The target is a DUF433 domain-containing protein from Terriglobia.

Target sequence: MADLPTNEYVEIREGSYYFIVGTRIGLDVLVYAYRRGKTPEALLEAYPSIGSLAKVHGVIAFILEHPQAVESYLRELDALWDKFRKEHPIPDDMMERFRRTQEELARRSA

Starting nanobody, numbered sequentially rather than by an antibody scheme: EVQLVESGGGLVQTGDSLRLSCAASGSVFSDDPMAWFRQAPGKQRELVARVYYDGSTTYADFAKVRFTISRDTAKQTVYLQMSSLRPEDTAVYYCAVRKGIKVYWGQGTQVTVSS

Predicted complex (target, then binder):
């Protein structure tokens, strides 16, 4: 879990996920959009539920105030893909069909 | 409540192109990041590409040049365009969505690349 705090613009809901207050927009969504060069005005246009340019600037200030904590948070979110990867193996029947296809192709190319 | 259905897999030859599709339904929103993963027999599932709401993307090194992820938010569909396919691309390809701190997976679509 990240050591990222909260404020009037950014809150934790649903366990350890950070949302922009009053929305269903994750903090990570705004971090990525901001880092790709979107202006505060473009961010509000893309995410109108934020409601005001002042709140957009507040979230940007939060991101800039906590650069290392935000990076740690993003890495933890990326690790979730790997964590749940191990919990959903390929079903045995699908692996068997895949193996049969490969064996058939090998025979035909011989 | 999240459902992901992959399609477009099949048997192709080295050098061919193939487009995979993933239709999302249920509680998937346009701001939930989506991804393609792949898994070959005996190997761990690995990231191929991710796409976020704003269109930003991340690719595994092997995919950066040959594969393109894209998203049609109106249809809640994500695509993986694969070109210059090689035998090492042979795998089951999985669509995934991250909703907050949880990841949901589709059943997979099989891609086989023959020499």

All structures and binding outcomes here are computational predictions, and none comes from an assay.

What happens with Ile101Leu, in the binder's CDR3? Predicted affinity is essentially unchanged, so the starting design remains the running best. Leucine lies against the target's Tyr17 and Leu80, just as isoleucine does. The two side chains are equal in size and similarly hydrophobic, so this patch seems indifferent to where they branch. Contacts gained elsewhere, including a hydrogen bond from binder Tyr52 to target Asp78, bring no clear benefit.

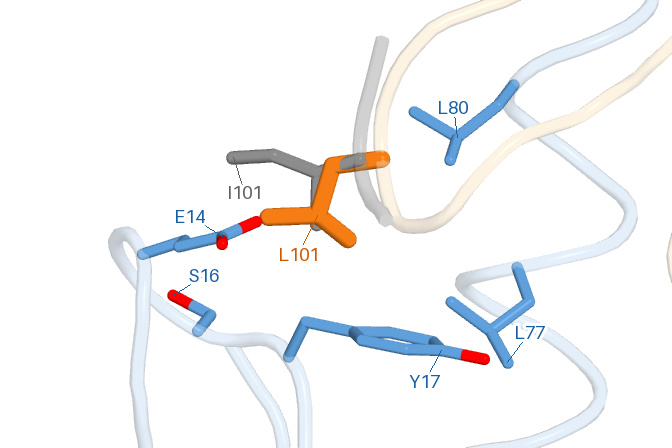
Ile101Leu near target Tyr17 and Leu80, with the old side chain in gray, the new one in orange and target residues in blue. In every panel, a dashed line is a polar contact in that particular model; a bond that most other predictions lack is treated as absent in the text.

How does Arg50Lys, in CDR2, fare? It is predicted to stabilize the complex and becomes the running best. Both residues form a salt bridge with the target's Asp78 and touch its Trp81, so the contacts alone don't explain the gain. Lysine may simply fit beside this helix more easily, since it carries the same charge on a smaller tip.

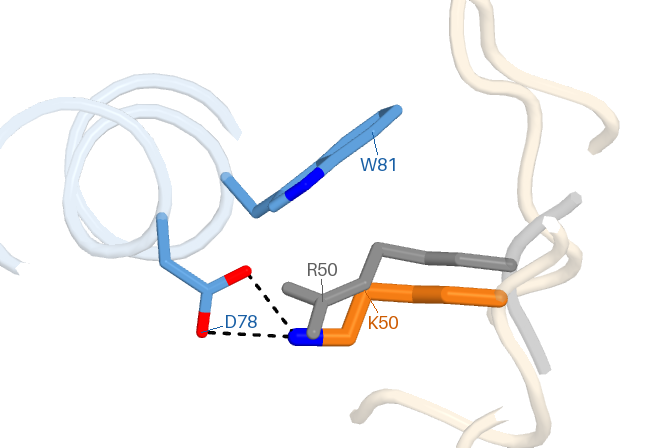
Arg50Lys beside target Asp78 and Trp81.

What about Pro33Val, in CDR1? This substitution is expected to hurt and is dropped. Proline only grazes the target's Trp81, while valine rests against it. Binder Trp105 also gains contact with Trp81 but loses the target's Arg85 and His88, and binder Tyr94 parts from target Ile90. A closer fit in one spot may be shifting the framework out of place in another.

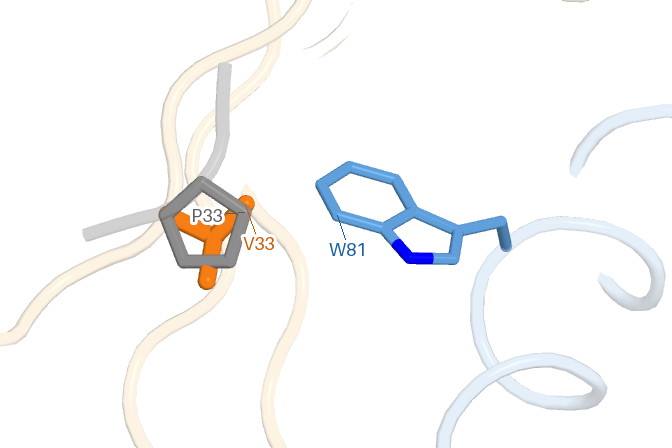
Pro33Val next to target Trp81.

What does Val97Met do in CDR3? It is predicted to make little difference, and the running best keeps valine. Either side chain makes only glancing contact with the target's Trp81, so methionine's extra length apparently finds no new surface to cover.

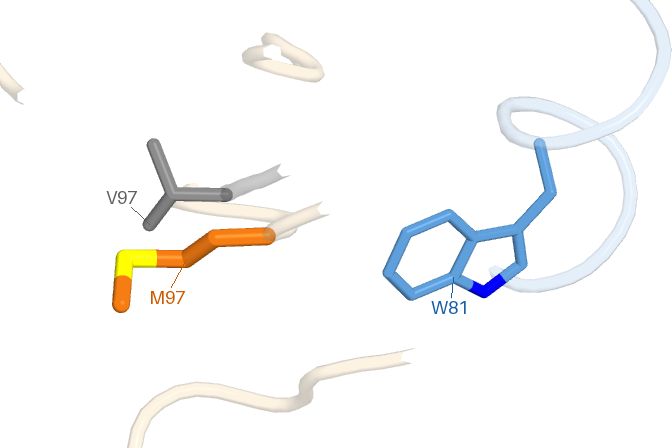
Val97Met with target Trp81.

How does Pro33Thr + Ser56Leu, spanning CDR1 and CDR2, compare? The pair is expected to reduce affinity and is not kept. Thr33 settles against the target's Trp81, and Leu56 reaches target Arg36, where serine only brushed target Tyr32. Meanwhile, binder Gln44 loses its hydrogen bond to target Arg85, binder Trp105 loses contact with that same arginine, and binder Tyr94 leaves target Ile90. The resemblance to Pro33Val suggests that proline's rigid ring helps set the binder's fit, though Leu56 could share the blame.

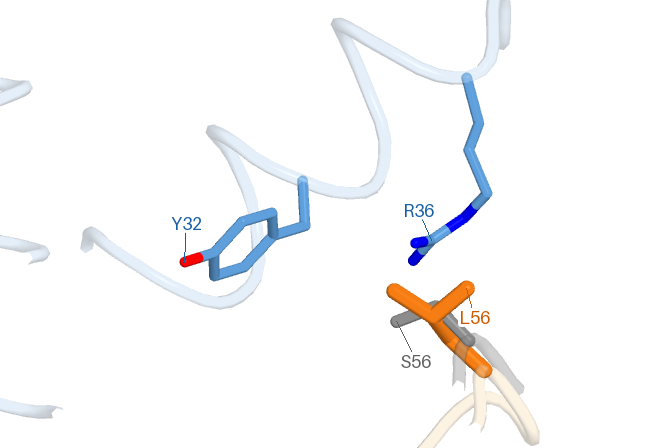
Ser56Leu near target Tyr32 and Arg36.

What comes of Pro33Ile + Arg98Ser, in CDR1 and CDR3? This variant is predicted to destabilize the complex greatly and is set aside. It yields no reliable bound structure, so only the old contacts can guide us. Binder Arg98 forms a salt bridge with the target's Asp28 and lies along its Leu77, Leu80 and Trp81. Serine has neither the charge nor the reach for those jobs, but the simultaneous loss of Pro33 prevents a clean attribution.

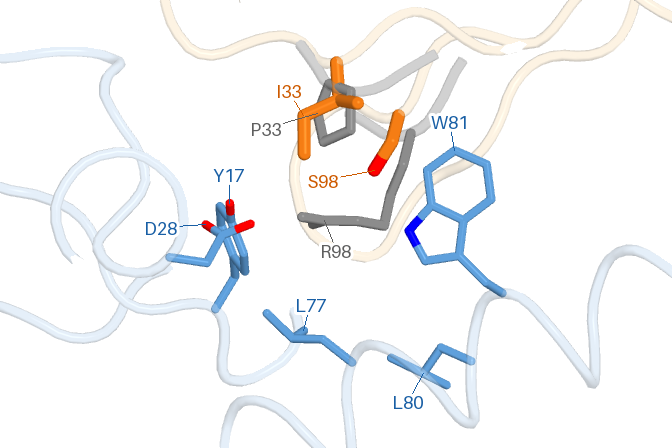
Pro33Ile + Arg98Ser among target Asp28, Leu77, Leu80 and Trp81.

Where does Tyr52Gln + Gly100Arg, in CDR2 and CDR3, lead? It is expected to enhance affinity, and both substitutions join the running best. Tyr52 touched the target's Tyr32 and hydrogen-bonded to its Asp78 and Trp81. Glutamine stays against Tyr32 and hydrogen-bonds to that residue instead. Gly100 hardly reached the target, whereas arginine lies against the target's Tyr17 and Phe19, forms a salt bridge with its Glu14 and hydrogen-bonds to the backbone of its Arg24.

Covering those aromatic rings may outweigh the repulsion between the two nearby arginines, although neither substitution is tested alone. The framework adjusts too: binder Gln39 moves from target Ile90 to Met94, and binder Gln110 gains a hydrogen bond to target Thr101.

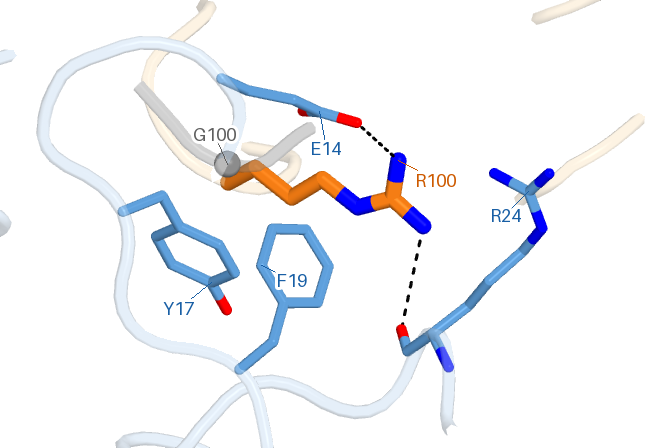
Gly100Arg with target Glu14, Tyr17, Phe19 and Arg24.

What is the effect of Lys50Arg + Arg98Thr? It is expected to reduce affinity sharply, so the running best stands. The variant cannot be placed on the target with confidence. Position 50 merely returns to the arginine that paired with target Asp78 in the starting design, which makes Arg98Thr the likelier cause. A short, neutral threonine cannot replace the salt bridge to target Asp28 and probably covers less of the helix around target Trp81.

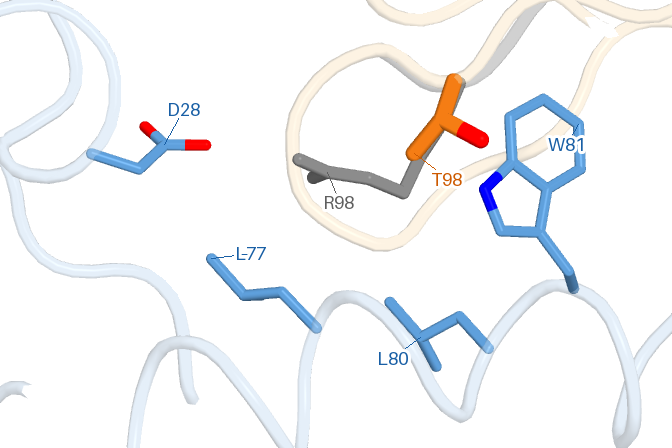
Arg98Thr laid onto the earlier design's pose, with target Asp28, Leu77, Leu80 and Trp81.

How about Ala35His + Arg100Thr, in CDR1 and CDR3? The combination is expected to hurt badly and is discarded, with no trustworthy pose to inspect. Binder Ala35 sits against the target's Trp81, where a histidine ring may not fit. Threonine at position 100 would also give up arginine's charge and its long reach across target Tyr17 and Phe19. Either change, or both, could be responsible.

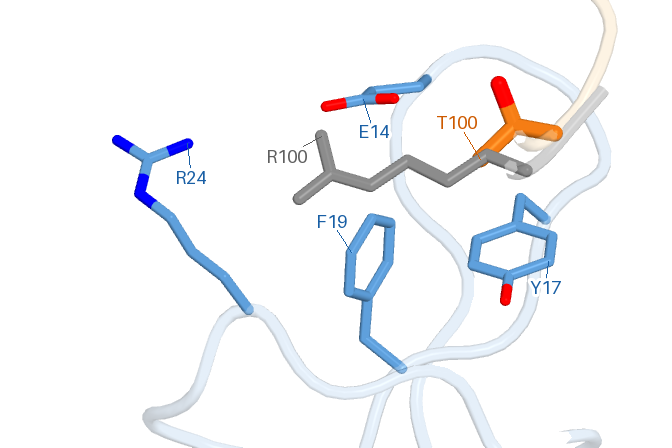
Arg100Thr overlaid on the earlier design's pose, near target Glu14, Tyr17, Phe19 and Arg24.

What follows from Arg98Val + Arg100Trp, both in CDR3? This pair is predicted to destabilize the complex severely, and both arginines stay. No convincing binding arrangement emerges. Valine and tryptophan offer hydrophobic surface, but neither can form the salt bridges that the arginines made with target Asp28 and Glu14. Every variant lacking Arg98 has fared very poorly, which points to that residue, though it has always changed alongside another.

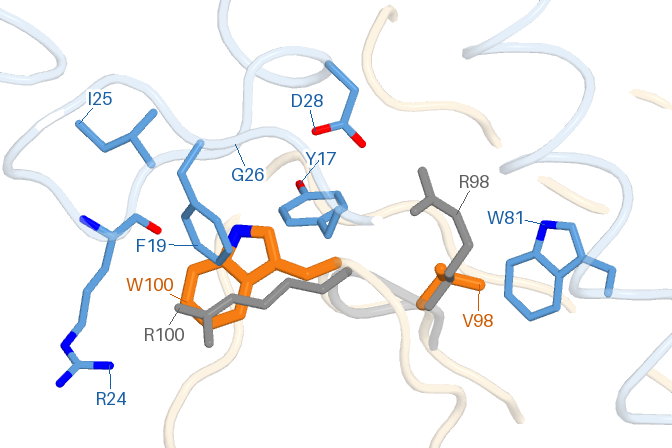
Arg98Val + Arg100Trp placed on the earlier design's pose, with target Tyr17, Phe19, Arg24, Asp28 and Trp81.

What does Ala96Trp do at the base of CDR3? It is expected to reduce affinity greatly and is not carried forward. Alanine's methyl group lies directly against the target's Trp81, and with tryptophan there the modelled complex becomes unreliable. The likely reason is crowding, with the new ring claiming space that the target's own tryptophan needs.

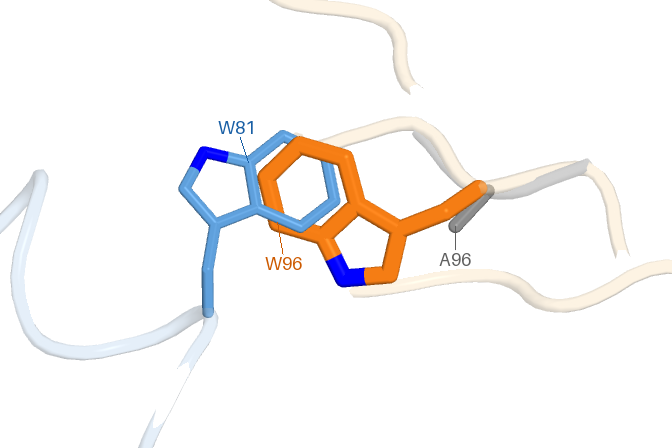
Ala96Trp superimposed on the earlier design's pose, beside target Trp81.

How does Asp31Gly + Val103Ser, in CDR1 and CDR3, turn out? It is predicted to stabilize the complex and becomes the running best. Asp31 only skimmed the target's Arg36 and Tyr47, and glycine makes no consistent contact. Val103 touched target Trp81 and Phe84, while serine keeps only Phe84, which binder Arg98 now also reaches. The smaller serine may make room for Arg98, or glycine may relax CDR1, but the contacts don't settle which matters.

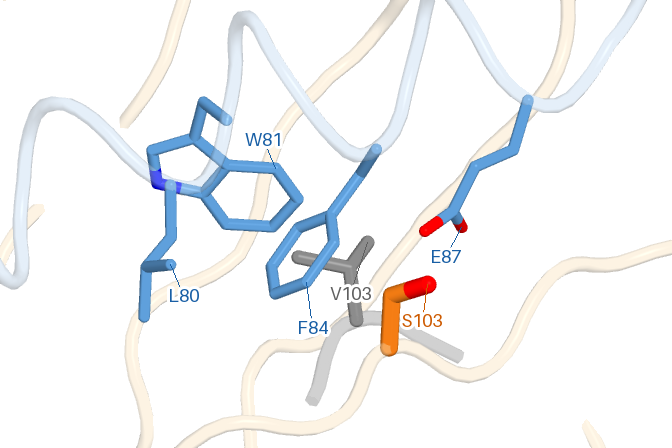
Val103Ser near target Leu80, Trp81, Phe84 and Glu87.

What happens with Arg100Asn + Ser103Pro, within CDR3? The variant is expected to hurt and is left behind. Asn100 still meets the target's Tyr17 and Phe19, and Pro103 still meets its Phe84, but the hydrogen bond to the backbone of target Arg24 disappears. Arg100 already lacks its salt bridge to target Glu14 in the running best, so that is not the difference. The lost hydrogen bond, or proline's constraint on the backbone, may cost more than is saved by removing the repulsion with Arg24.

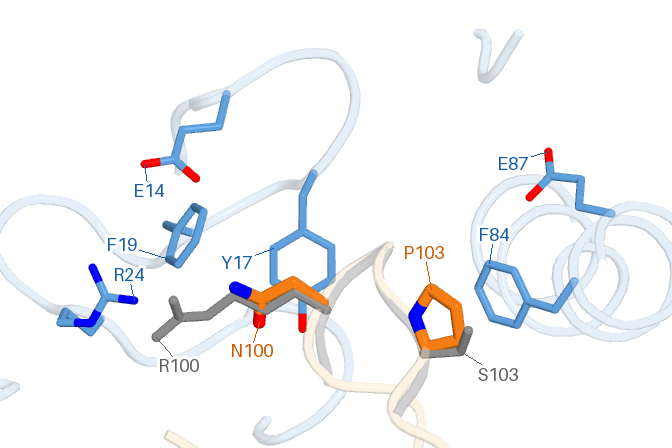
Arg100Asn + Ser103Pro with target Tyr17, Phe19, Arg24 and Phe84.

And Val97Pro + Ile101Asn, also in CDR3? It is predicted to destabilize the complex strongly, so neither substitution is kept. There is no dependable structure to examine. Polar asparagine is probably a poor replacement for isoleucine against the target's Tyr17 and Leu80. Val97 has little contact with the target, but proline removes a backbone hydrogen-bond donor and could distort the base of the loop.

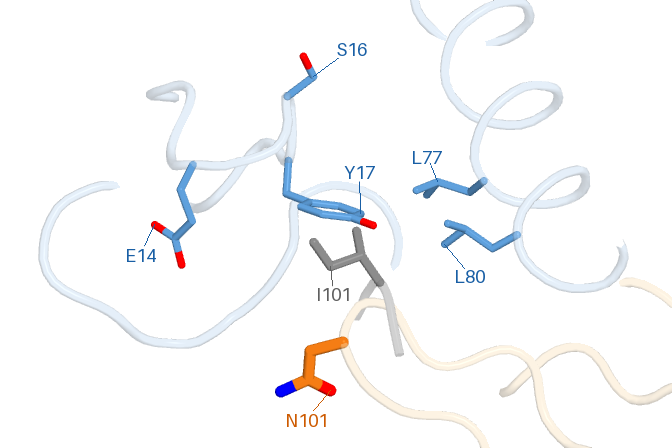
Ile101Asn near target Tyr17, Leu77 and Leu80.

What does Ile101Val do by itself? It is expected to leave affinity about where it is, and the running best retains isoleucine. Valine is a carbon shorter but still touches the target's Tyr17 and Leu80, consistent with a patch that accepts several aliphatic shapes.

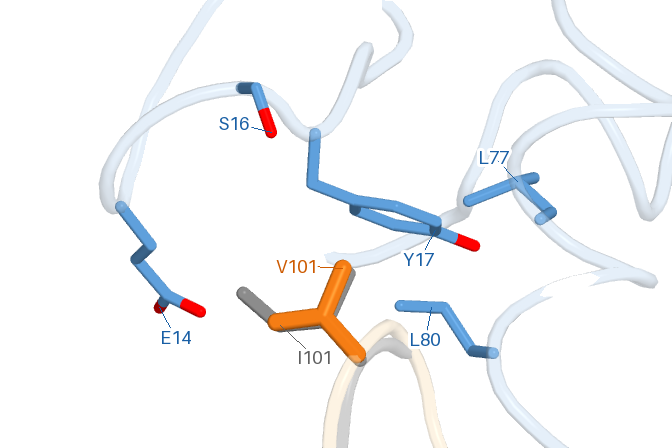
Ile101Val beside target Tyr17, Leu77 and Leu80.

How does Tyr53Met + Ile101Leu, in CDR2 and CDR3, compare? It is predicted to be roughly neutral and is not adopted. Met53 preserves tyrosine's contacts with the target's Asp28, Val29 and Tyr32, but not its hydrogen bond to Asp28. Leu101 keeps target Tyr17 and trades Leu80 for Ser16. Binder Gln52 and Asp54 also lose their close packing with target Tyr32 and Arg36, respectively. This part of the interface seems forgiving, unless the two substitutions offset each other.

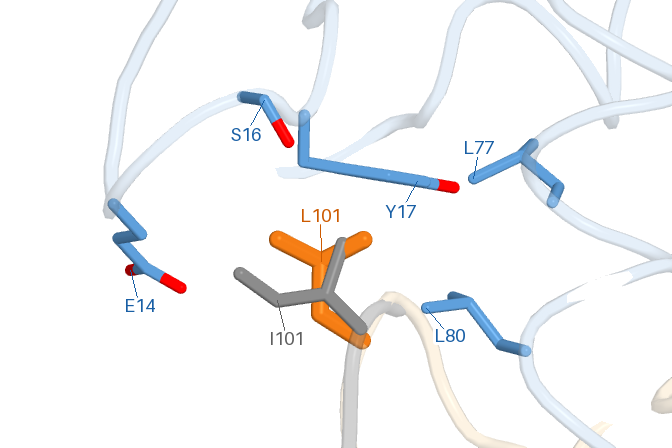
Ile101Leu with target Ser16, Tyr17 and Leu80.

The best design overall carries Asp31Gly + Arg50Lys + Tyr52Gln + Gly100Arg + Val103Ser. It is predicted to bind far better than the starting nanobody, and its interface is modelled with confidence.

Final sequence: EVQLVESGGGLVQTGDSLRLSCAASGSVFSGDPMAWFRQAPGKQRELVAKVQYDGSTTYADFAKVRFTISRDTAKQTVYLQMSSLRPEDTAVYYCAVRKRIKSYWGQGTQVTVSS

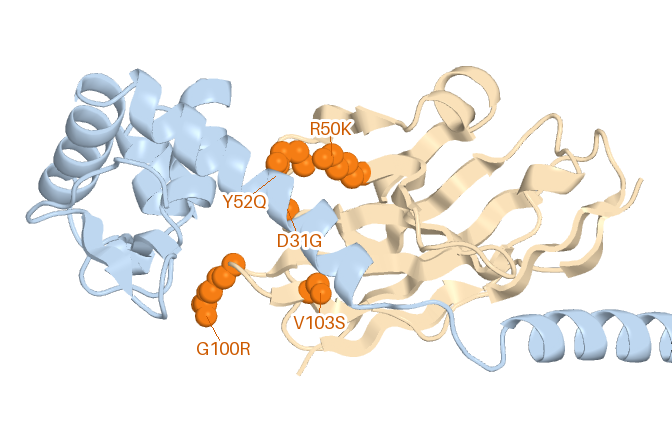
The whole final complex, with the target in pale blue, the binder in pale orange and the side chains that differ from the start as orange spheres.

So what does this target want from a binder? The predictions favor room for its Trp81, lined by the binder's small Ala35 and Ala96 and aromatic Phe37. They also favor long, positive side chains nearby: Lys50 pairs with target Asp78, and Arg98 pairs with target Asp28 while lying along the Trp81 helix. At the target's Tyr17, the favored partners are Arg100, which also reaches target Phe19 and the Arg24 backbone, and an aliphatic residue at 101, where isoleucine, leucine and valine do about equally well.

Binder Gln52 supplies a hydrogen bond to target Tyr32, and a small Ser103 sits by target Phe84. However, Gln52 is supported only together with Arg100, and Ser103 only together with Gly31. The untested framework covers much of the remaining site, with Trp105 against target Phe84 and His88, and Pro41 and Val92 against target Met94 and Phe98.

The predictions argue most directly against bulk at binder position 96 and against replacing Pro33. On the evidence of paired substitutions, they also discourage losing Arg98, enlarging Ala35, shortening Arg100, making position 101 polar, or putting proline at 97 or 103.